Client: The target is an archaeal PPC domain-containing protein: MPAKKIDSMLIKEKIPVKILTLILDEGDDVMTCIKLGMQQNNIREAKVEDIEGFLLKGAINCMEGHKYKRIEVENIELLRASGNFKFGGEDLWGNLNIFTAGRKPISGTLHKGIAKDGLTIKLKFVP

The starting design is a 64-residue minibinder: NEVIRLYFEDDEEPVIEFPEEIVEEYGEKFIKQFGFVVIQKFDSEEIKEKGEELFEEFVKVFLN

Where does it sit?

Consultant: On a site made mostly of strands. One side includes the target's M63, Y68 and R70, with H66 in a loop; the other includes K86, W93, N95 and H111. Every structure and change in binding discussed here is computed, not measured.

Client: I'll use "position" for the binder, and names like Y68 for the target unless we say otherwise. The first mutant has F to L at position 36, V to F at position 61 and F to D at position 62. Position 36 touches N61, C62, M63, Y68 and T109; the others touch K86 and W93.

Consultant: It is expected to be a much weaker binder than the start, which remains the current lead. No reliable pose emerges, but removing aromatic packing on both sides of the site may be responsible.

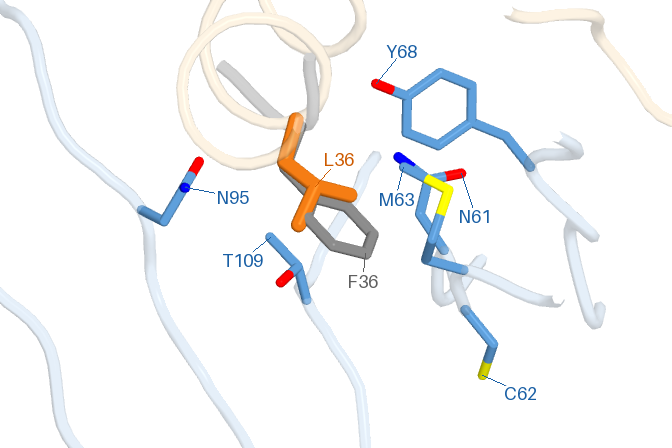
F to L at position 36 near the target's M63, Y68 and T109, with the old side chain gray, the new one orange and target residues blue. Dashes in these pictures mark polar contacts in a single prediction; the text counts only contacts that most of the models share.

Client: What about F to Q at position 36, I to L at position 39 and V to I at position 61? Position 39 rests against N61 and Y68; the others have the contacts just described.

Consultant: This is expected to be a stronger binder, and becomes the current lead. The glutamine hydrogen-bonds to N95 and N97 while still touching T109. The leucine meets Y68 and makes a backbone hydrogen bond to R70, and the isoleucine reaches G88 besides K86 and W93. Elsewhere, the binder's K41 gains a salt bridge with D91. Pairing an amide with the asparagines plausibly helps, though no replacement is isolated.

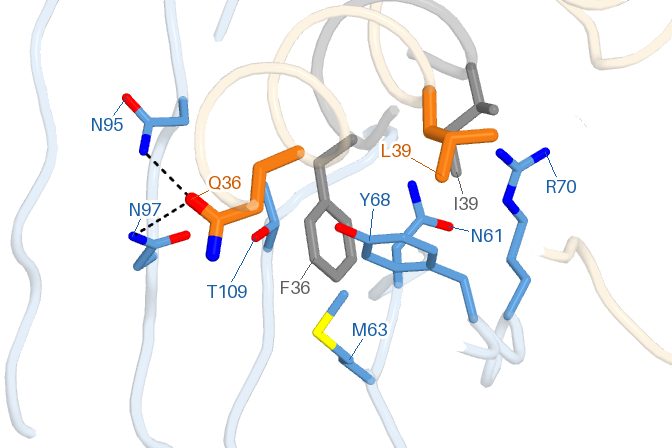
F to Q at position 36 and I to L at position 39, with the target's Y68, R70, N95 and N97.

Client: Next come L to E at position 6, E to K at position 9, Q to D at position 40 and F to H at position 58. Position 6 grazes M63 and H66, 9 bonds to the Y68 and R70 backbone, 40 touches M31 and bonds to H111's backbone, and 58 meets W93.

Consultant: Expect a much weaker binder, with no dependable placement. Aspartate may be too short to reach H111, and histidine may cover W93 less well.

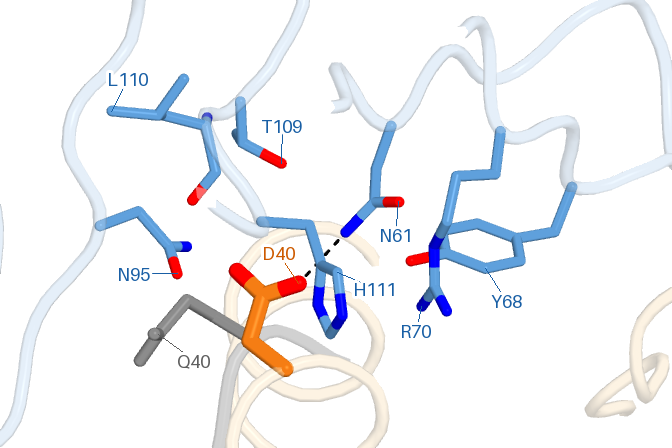
Q to D at position 40, near the target's T109, L110 and H111.

Client: And L to E at position 6, E to Y at position 9 and L to R at position 39? The first two have those same contacts, and 39 lies against Y68.

Consultant: That is expected to be a weaker binder. The glutamate forms a salt bridge with K69, the tyrosine meets R70 and the arginine keeps Y68. However, the binder shifts, and positions 7 and 9 lose their backbone pairing with the target, which probably outweighs the gains.

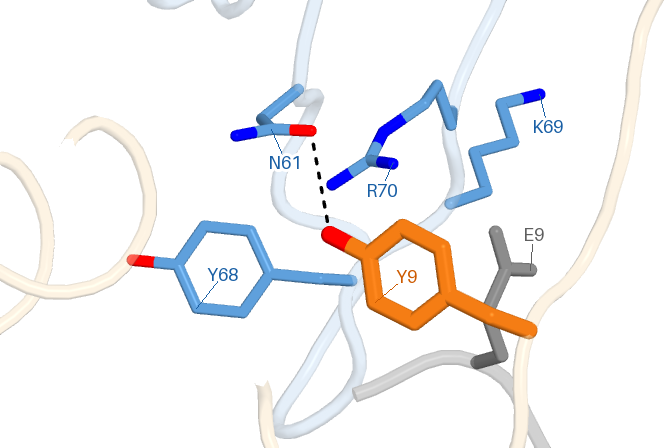
E to Y at position 9, beside the target's Y68, K69 and R70.

Client: How about K to R at position 32, V to S at position 37 and L to K at position 39? Position 32 touches M63, 37 sits on W93, G94 and N95, and 39 on Y68.

Consultant: A much weaker binder is expected. Its pose is uncertain, but making two nonpolar side chains polar could undermine the second helix's packing.

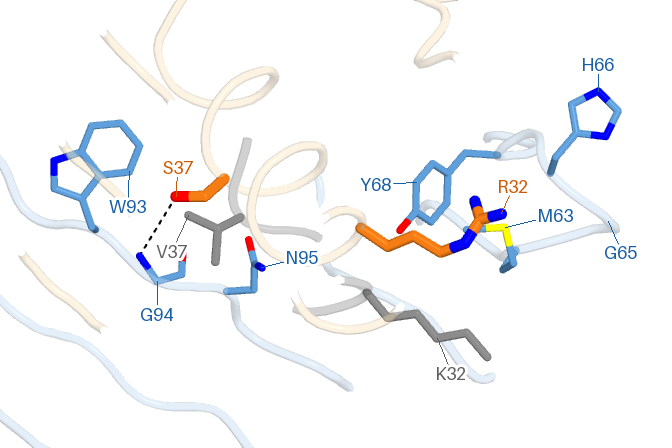
V to S at position 37 and K to R at position 32, with the target's M63, W93, G94 and N95.

Client: Take L to F at position 6, F to K at position 8, K to R at position 32 and G to M at position 35. Position 6 only brushes M63 and H66, 8 lies against Y68 and R70, 32 touches M63, and 35 grazes Y68.

Consultant: This is expected to be a much stronger binder, and all four replacements enter the current lead. The new phenylalanine settles against M63 and H66, the lysine skims Y68, the arginine keeps M63, and the methionine has no lasting target contact. The ring probably fills space that leucine cannot, though any of the four may contribute. Arginine at 32 is evidently tolerable here, which points toward positions 37 and 39 in the previous mutant.

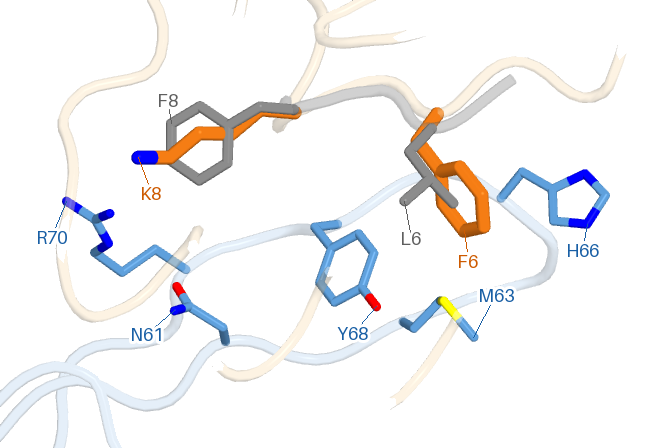
L to F at position 6 and F to K at position 8, with the target's M63, H66, Y68 and R70.

Client: From there, what of F to L at position 6, K to H at position 41 and F to Q at position 62? Position 6 covers M63 and H66, and 62 covers K86 and W93. The lysine pairs with D91, bonds to L92's backbone and lies along W93.

Consultant: It is expected to be a much weaker binder, without a trustworthy pose. Histidine, shorter and mostly neutral, probably cannot do the lysine's several jobs, and two packing rings disappear too.

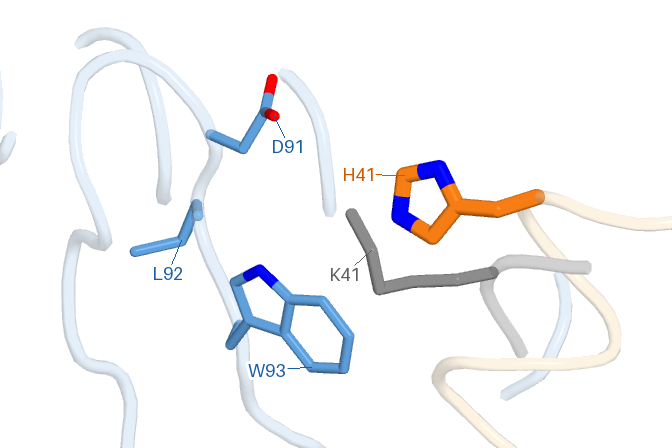
K to H at position 41, beside the target's D91, L92 and W93.

Client: Consider K to M at position 8, D to Q at position 10, R to M at position 32 and V to Q at position 37. Position 8 skims Y68, 10 has no regular partner, 32 touches M63, and 37 sits on W93, G94 and N95.

Consultant: The expectation is a much weaker binder. Position 8 now meets Y68 and R70, 10 stays free and 32 keeps M63. Glutamine at 37 bonds to G94's backbone but leaves W93, while the binder's Q36 loses N95, N97 and T109. The longer side chain may dislodge its neighbor.

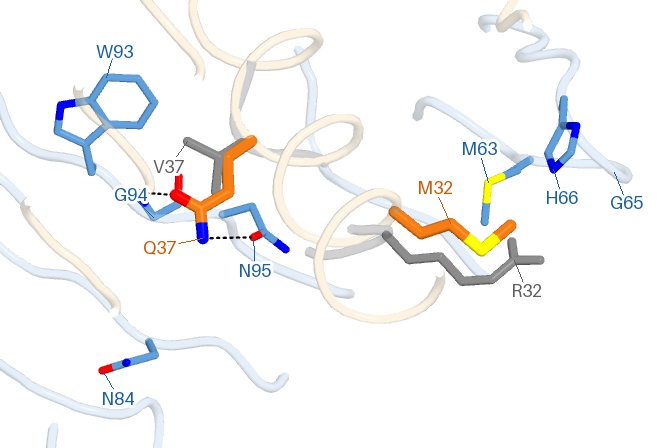
V to Q at position 37 and R to M at position 32, with the target's M63, W93, G94 and N95.

Client: What about Y to W at position 7, E to N at position 9, E to K at position 28 and Q to I at position 40? Positions 7 and 9 pair with the backbone around H66 and Y68, 28 grazes H66, and 40 contacts M31 and H111.

Consultant: This mutant is expected to be a much weaker binder. Its contacts are unresolved, but one possible cost is that isoleucine's side chain cannot hydrogen-bond to H111.

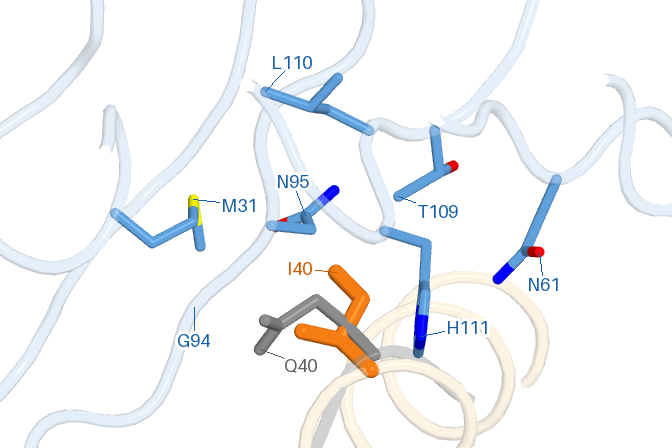
Q to I at position 40, near the target's M31 and H111.

Client: And E to T at position 9, V to A at position 37 and I to M at position 61? Position 9 meets Y68 and K69, 37 spans W93 to N95, and 61 touches K86, G88 and W93.

Consultant: A much weaker binder is predicted, with no settled pose. Losing two branched side chains may loosen the fit around W93.

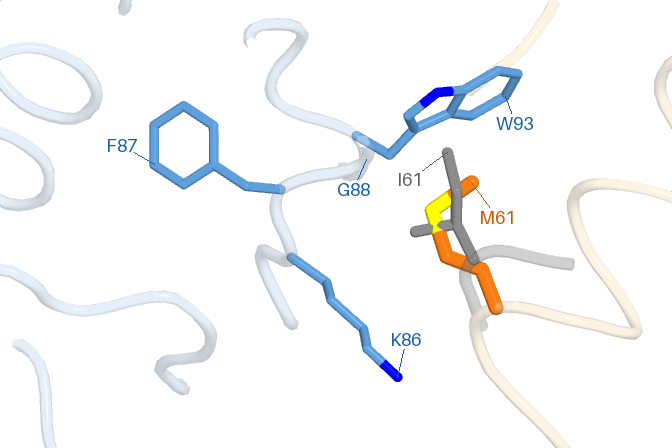
I to M at position 61, with the target's K86, G88 and W93.

Client: Next are K to E at position 8, L to M at position 39 and F to W at position 42. Position 8 brushes Y68, 39 presses against it, and 42 grazes W93.

Consultant: That is expected to be a much weaker binder. It cannot be placed reliably, and the modest original contacts don't explain so large a drop.

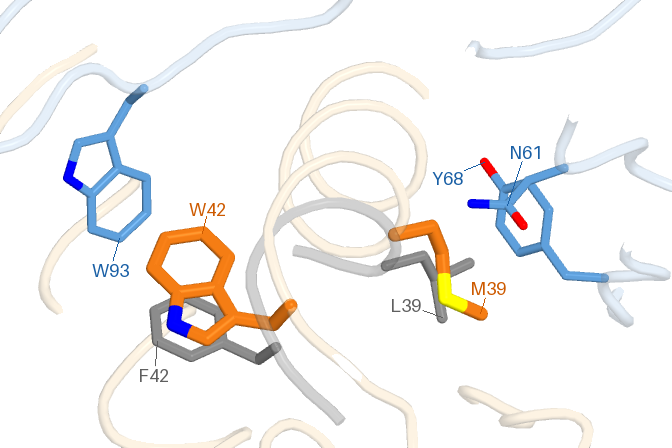
L to M at position 39 and F to W at position 42, with the target's N61, Y68 and W93.

Client: How about Y to I at position 7, D to Q at position 10, V to G at position 37 and Q to D at position 40? Position 7 runs along H66 to Y68, 10 is free, 37 covers W93 to N95, and 40 reaches M31 and H111.

Consultant: Expect a much weaker binder, of uncertain placement. Glycine removes the valine's packing and may destabilize the helix, while aspartate lacks glutamine's hydrogen-bond donor.

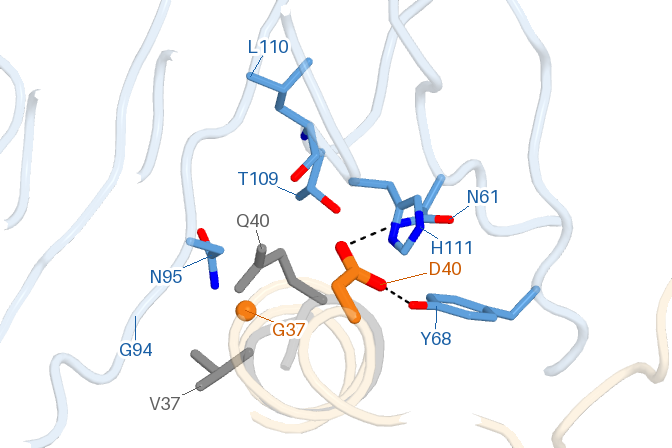
Q to D at position 40 and V to G at position 37, with the target's G94, N95 and H111.

Client: Suppose we take R to H at position 32, F to Y at position 58 and I to V at position 61. The arginine touches M63, the phenylalanine W93, and the isoleucine K86, G88 and W93.

Consultant: It is expected to be a much weaker binder. The histidine keeps M63 and bonds to Y68, and the tyrosine keeps W93, but the valine misses G88. The binder's Q36 also loses T109, and its Q40 loses H111, suggesting that small changes can unsettle the second helix.

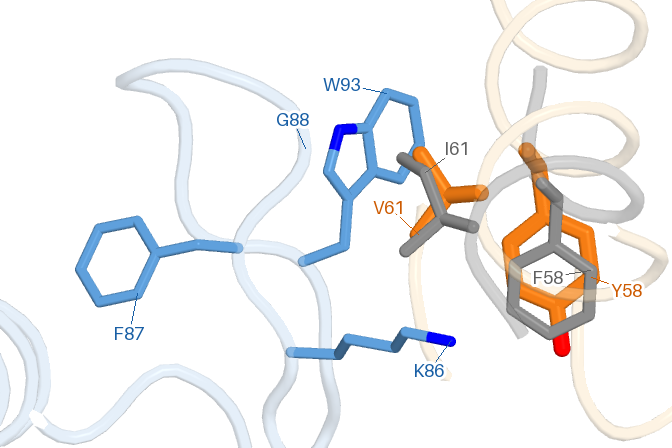
I to V at position 61 and F to Y at position 58, with the target's K86, G88 and W93.

Client: What of Y to H at position 7, V to E at position 38, L to F at position 39 and F to Y at position 62? Position 7 follows H66 to Y68, 38 skims W93, 39 meets Y68, and 62 touches K86 and W93.

Consultant: The prediction is a much weaker binder, lacking a clear pose. A charge near W93 or extra bulk against Y68 could be the cause.

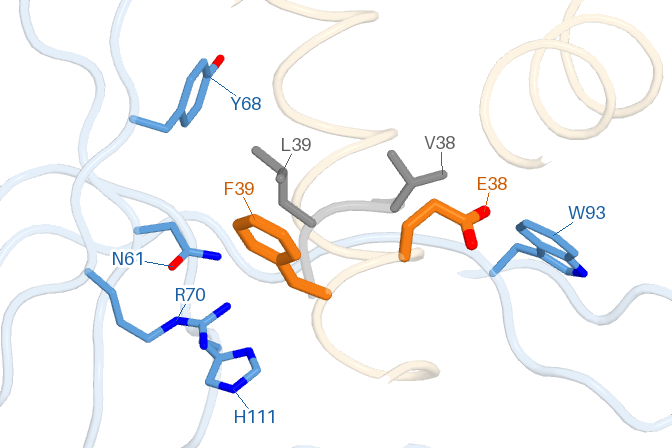
L to F at position 39 and V to E at position 38, with the target's Y68, R70 and W93.

Client: And E to D at position 28, V to I at position 37, L to A at position 39 and I to G at position 61? Position 28 brushes H66, 39 meets Y68, and 37 and 61 both contact W93.

Consultant: This is expected to be a much weaker binder. No convincing pose shows why, but alanine and glycine probably strip packing from both sides of the site.

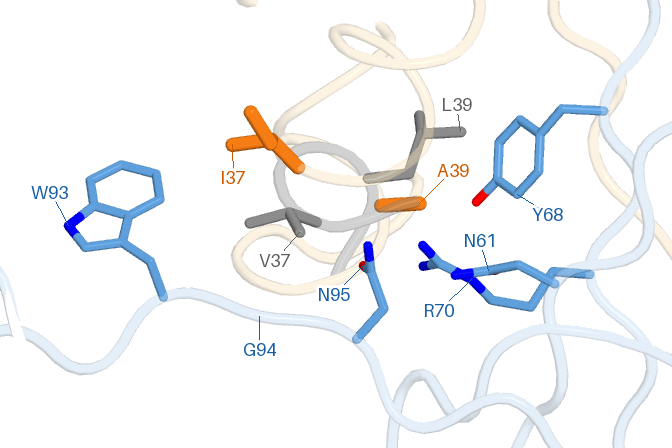
L to A at position 39 and V to I at position 37, with the target's Y68, W93 and N95.

Client: Consider Y to W at position 7, Q to R at position 36 and K to W at position 41. The tyrosine rests on K67, the glutamine bonds to N95 and N97, and the lysine engages D91, L92 and W93.

Consultant: A much weaker binder is expected, and its placement is doubtful. Tryptophan cannot form the D91 salt bridge, and arginine may be too long for the asparagines.

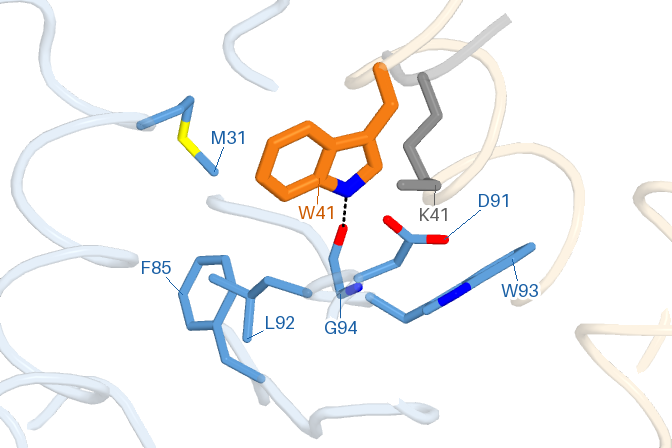
K to W at position 41, near the target's D91, L92 and W93.

Client: What about F to V at position 6, K to L at position 8 and E to D at position 57? Position 6 covers M63 and H66, 8 grazes Y68, and 57 touches W93.

Consultant: It is expected to be a weaker binder. The valine touches Y68 instead of M63 and H66, while the other two keep their contacts, so losing the ring is the likeliest cause.

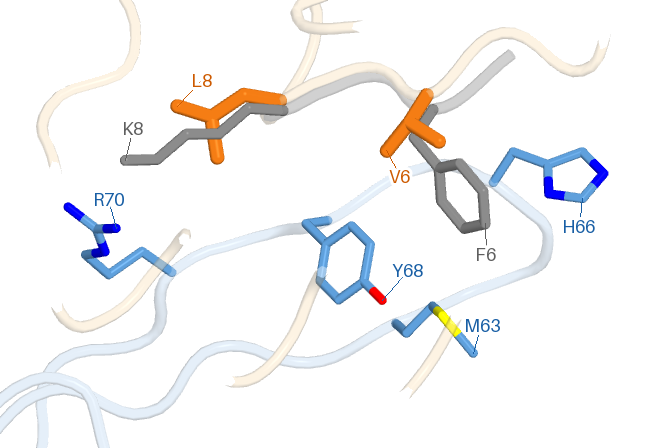
F to V at position 6 and K to L at position 8, with the target's M63, H66 and Y68.

Client: And E to T at position 9, R to Y at position 32, K to Y at position 41 and I to E at position 61? Position 9 meets Y68 and K69, 32 touches M63, 41 spans D91 to W93, and 61 contacts K86, G88 and W93.

Consultant: Expect a much weaker binder, with no reliable pose. Removing D91's positive partner while adding an acid beside W93 is plausibly costly.

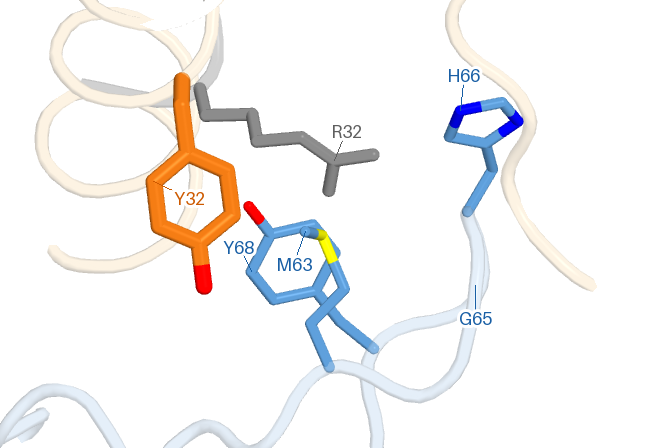
R to Y at position 32, laid onto the current lead's pose, with the target's M63, H66 and Y68.

Client: Which design is best overall?

Consultant: The sixth mutant, which also carries the second mutant's replacements. It has a confidently modelled interface and is expected to be a much stronger binder than the start: NEVIRFYKEDDEEPVIEFPEEIVEEYGEKFIRQFMQVVLQKFDSEEIKEKGEELFEEFVKIFLN

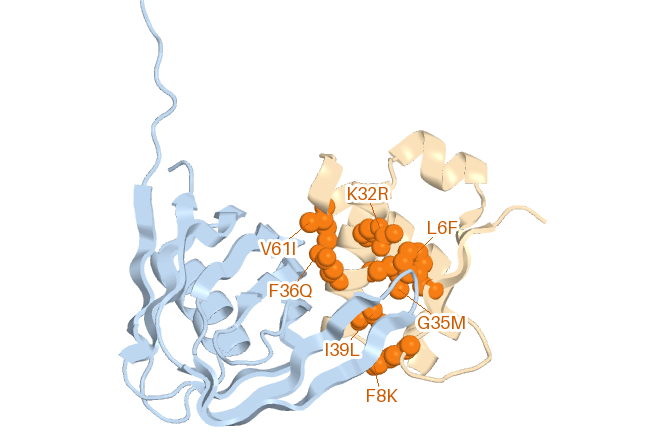
The whole final complex, with the target pale blue, the binder pale orange and side chains that differ from the start as orange spheres.

Client: So what does this target want from a binder?

Consultant: The replacements come in groups, so individual preferences are inferences. The predictions favor an aromatic ring at position 6 against M63 and H66, with positions 7 and 9 pairing with the target's backbone. On the second helix, they favor glutamines at 36 and 40 to hydrogen-bond with N95, N97 and H111, a compact valine at 37, leucine at 39 against Y68, and lysine at 41 reaching D91. On the third, they favor phenylalanines at 58 and 62 and isoleucine at 61, forming a nonpolar cluster around W93.

They disfavor mutants that resize position 37, put charge at 39, lose the amide at 40 or the positive charge at 41, or make that cluster smaller or more polar. New salt bridges appear to be a poor trade for the backbone pairing.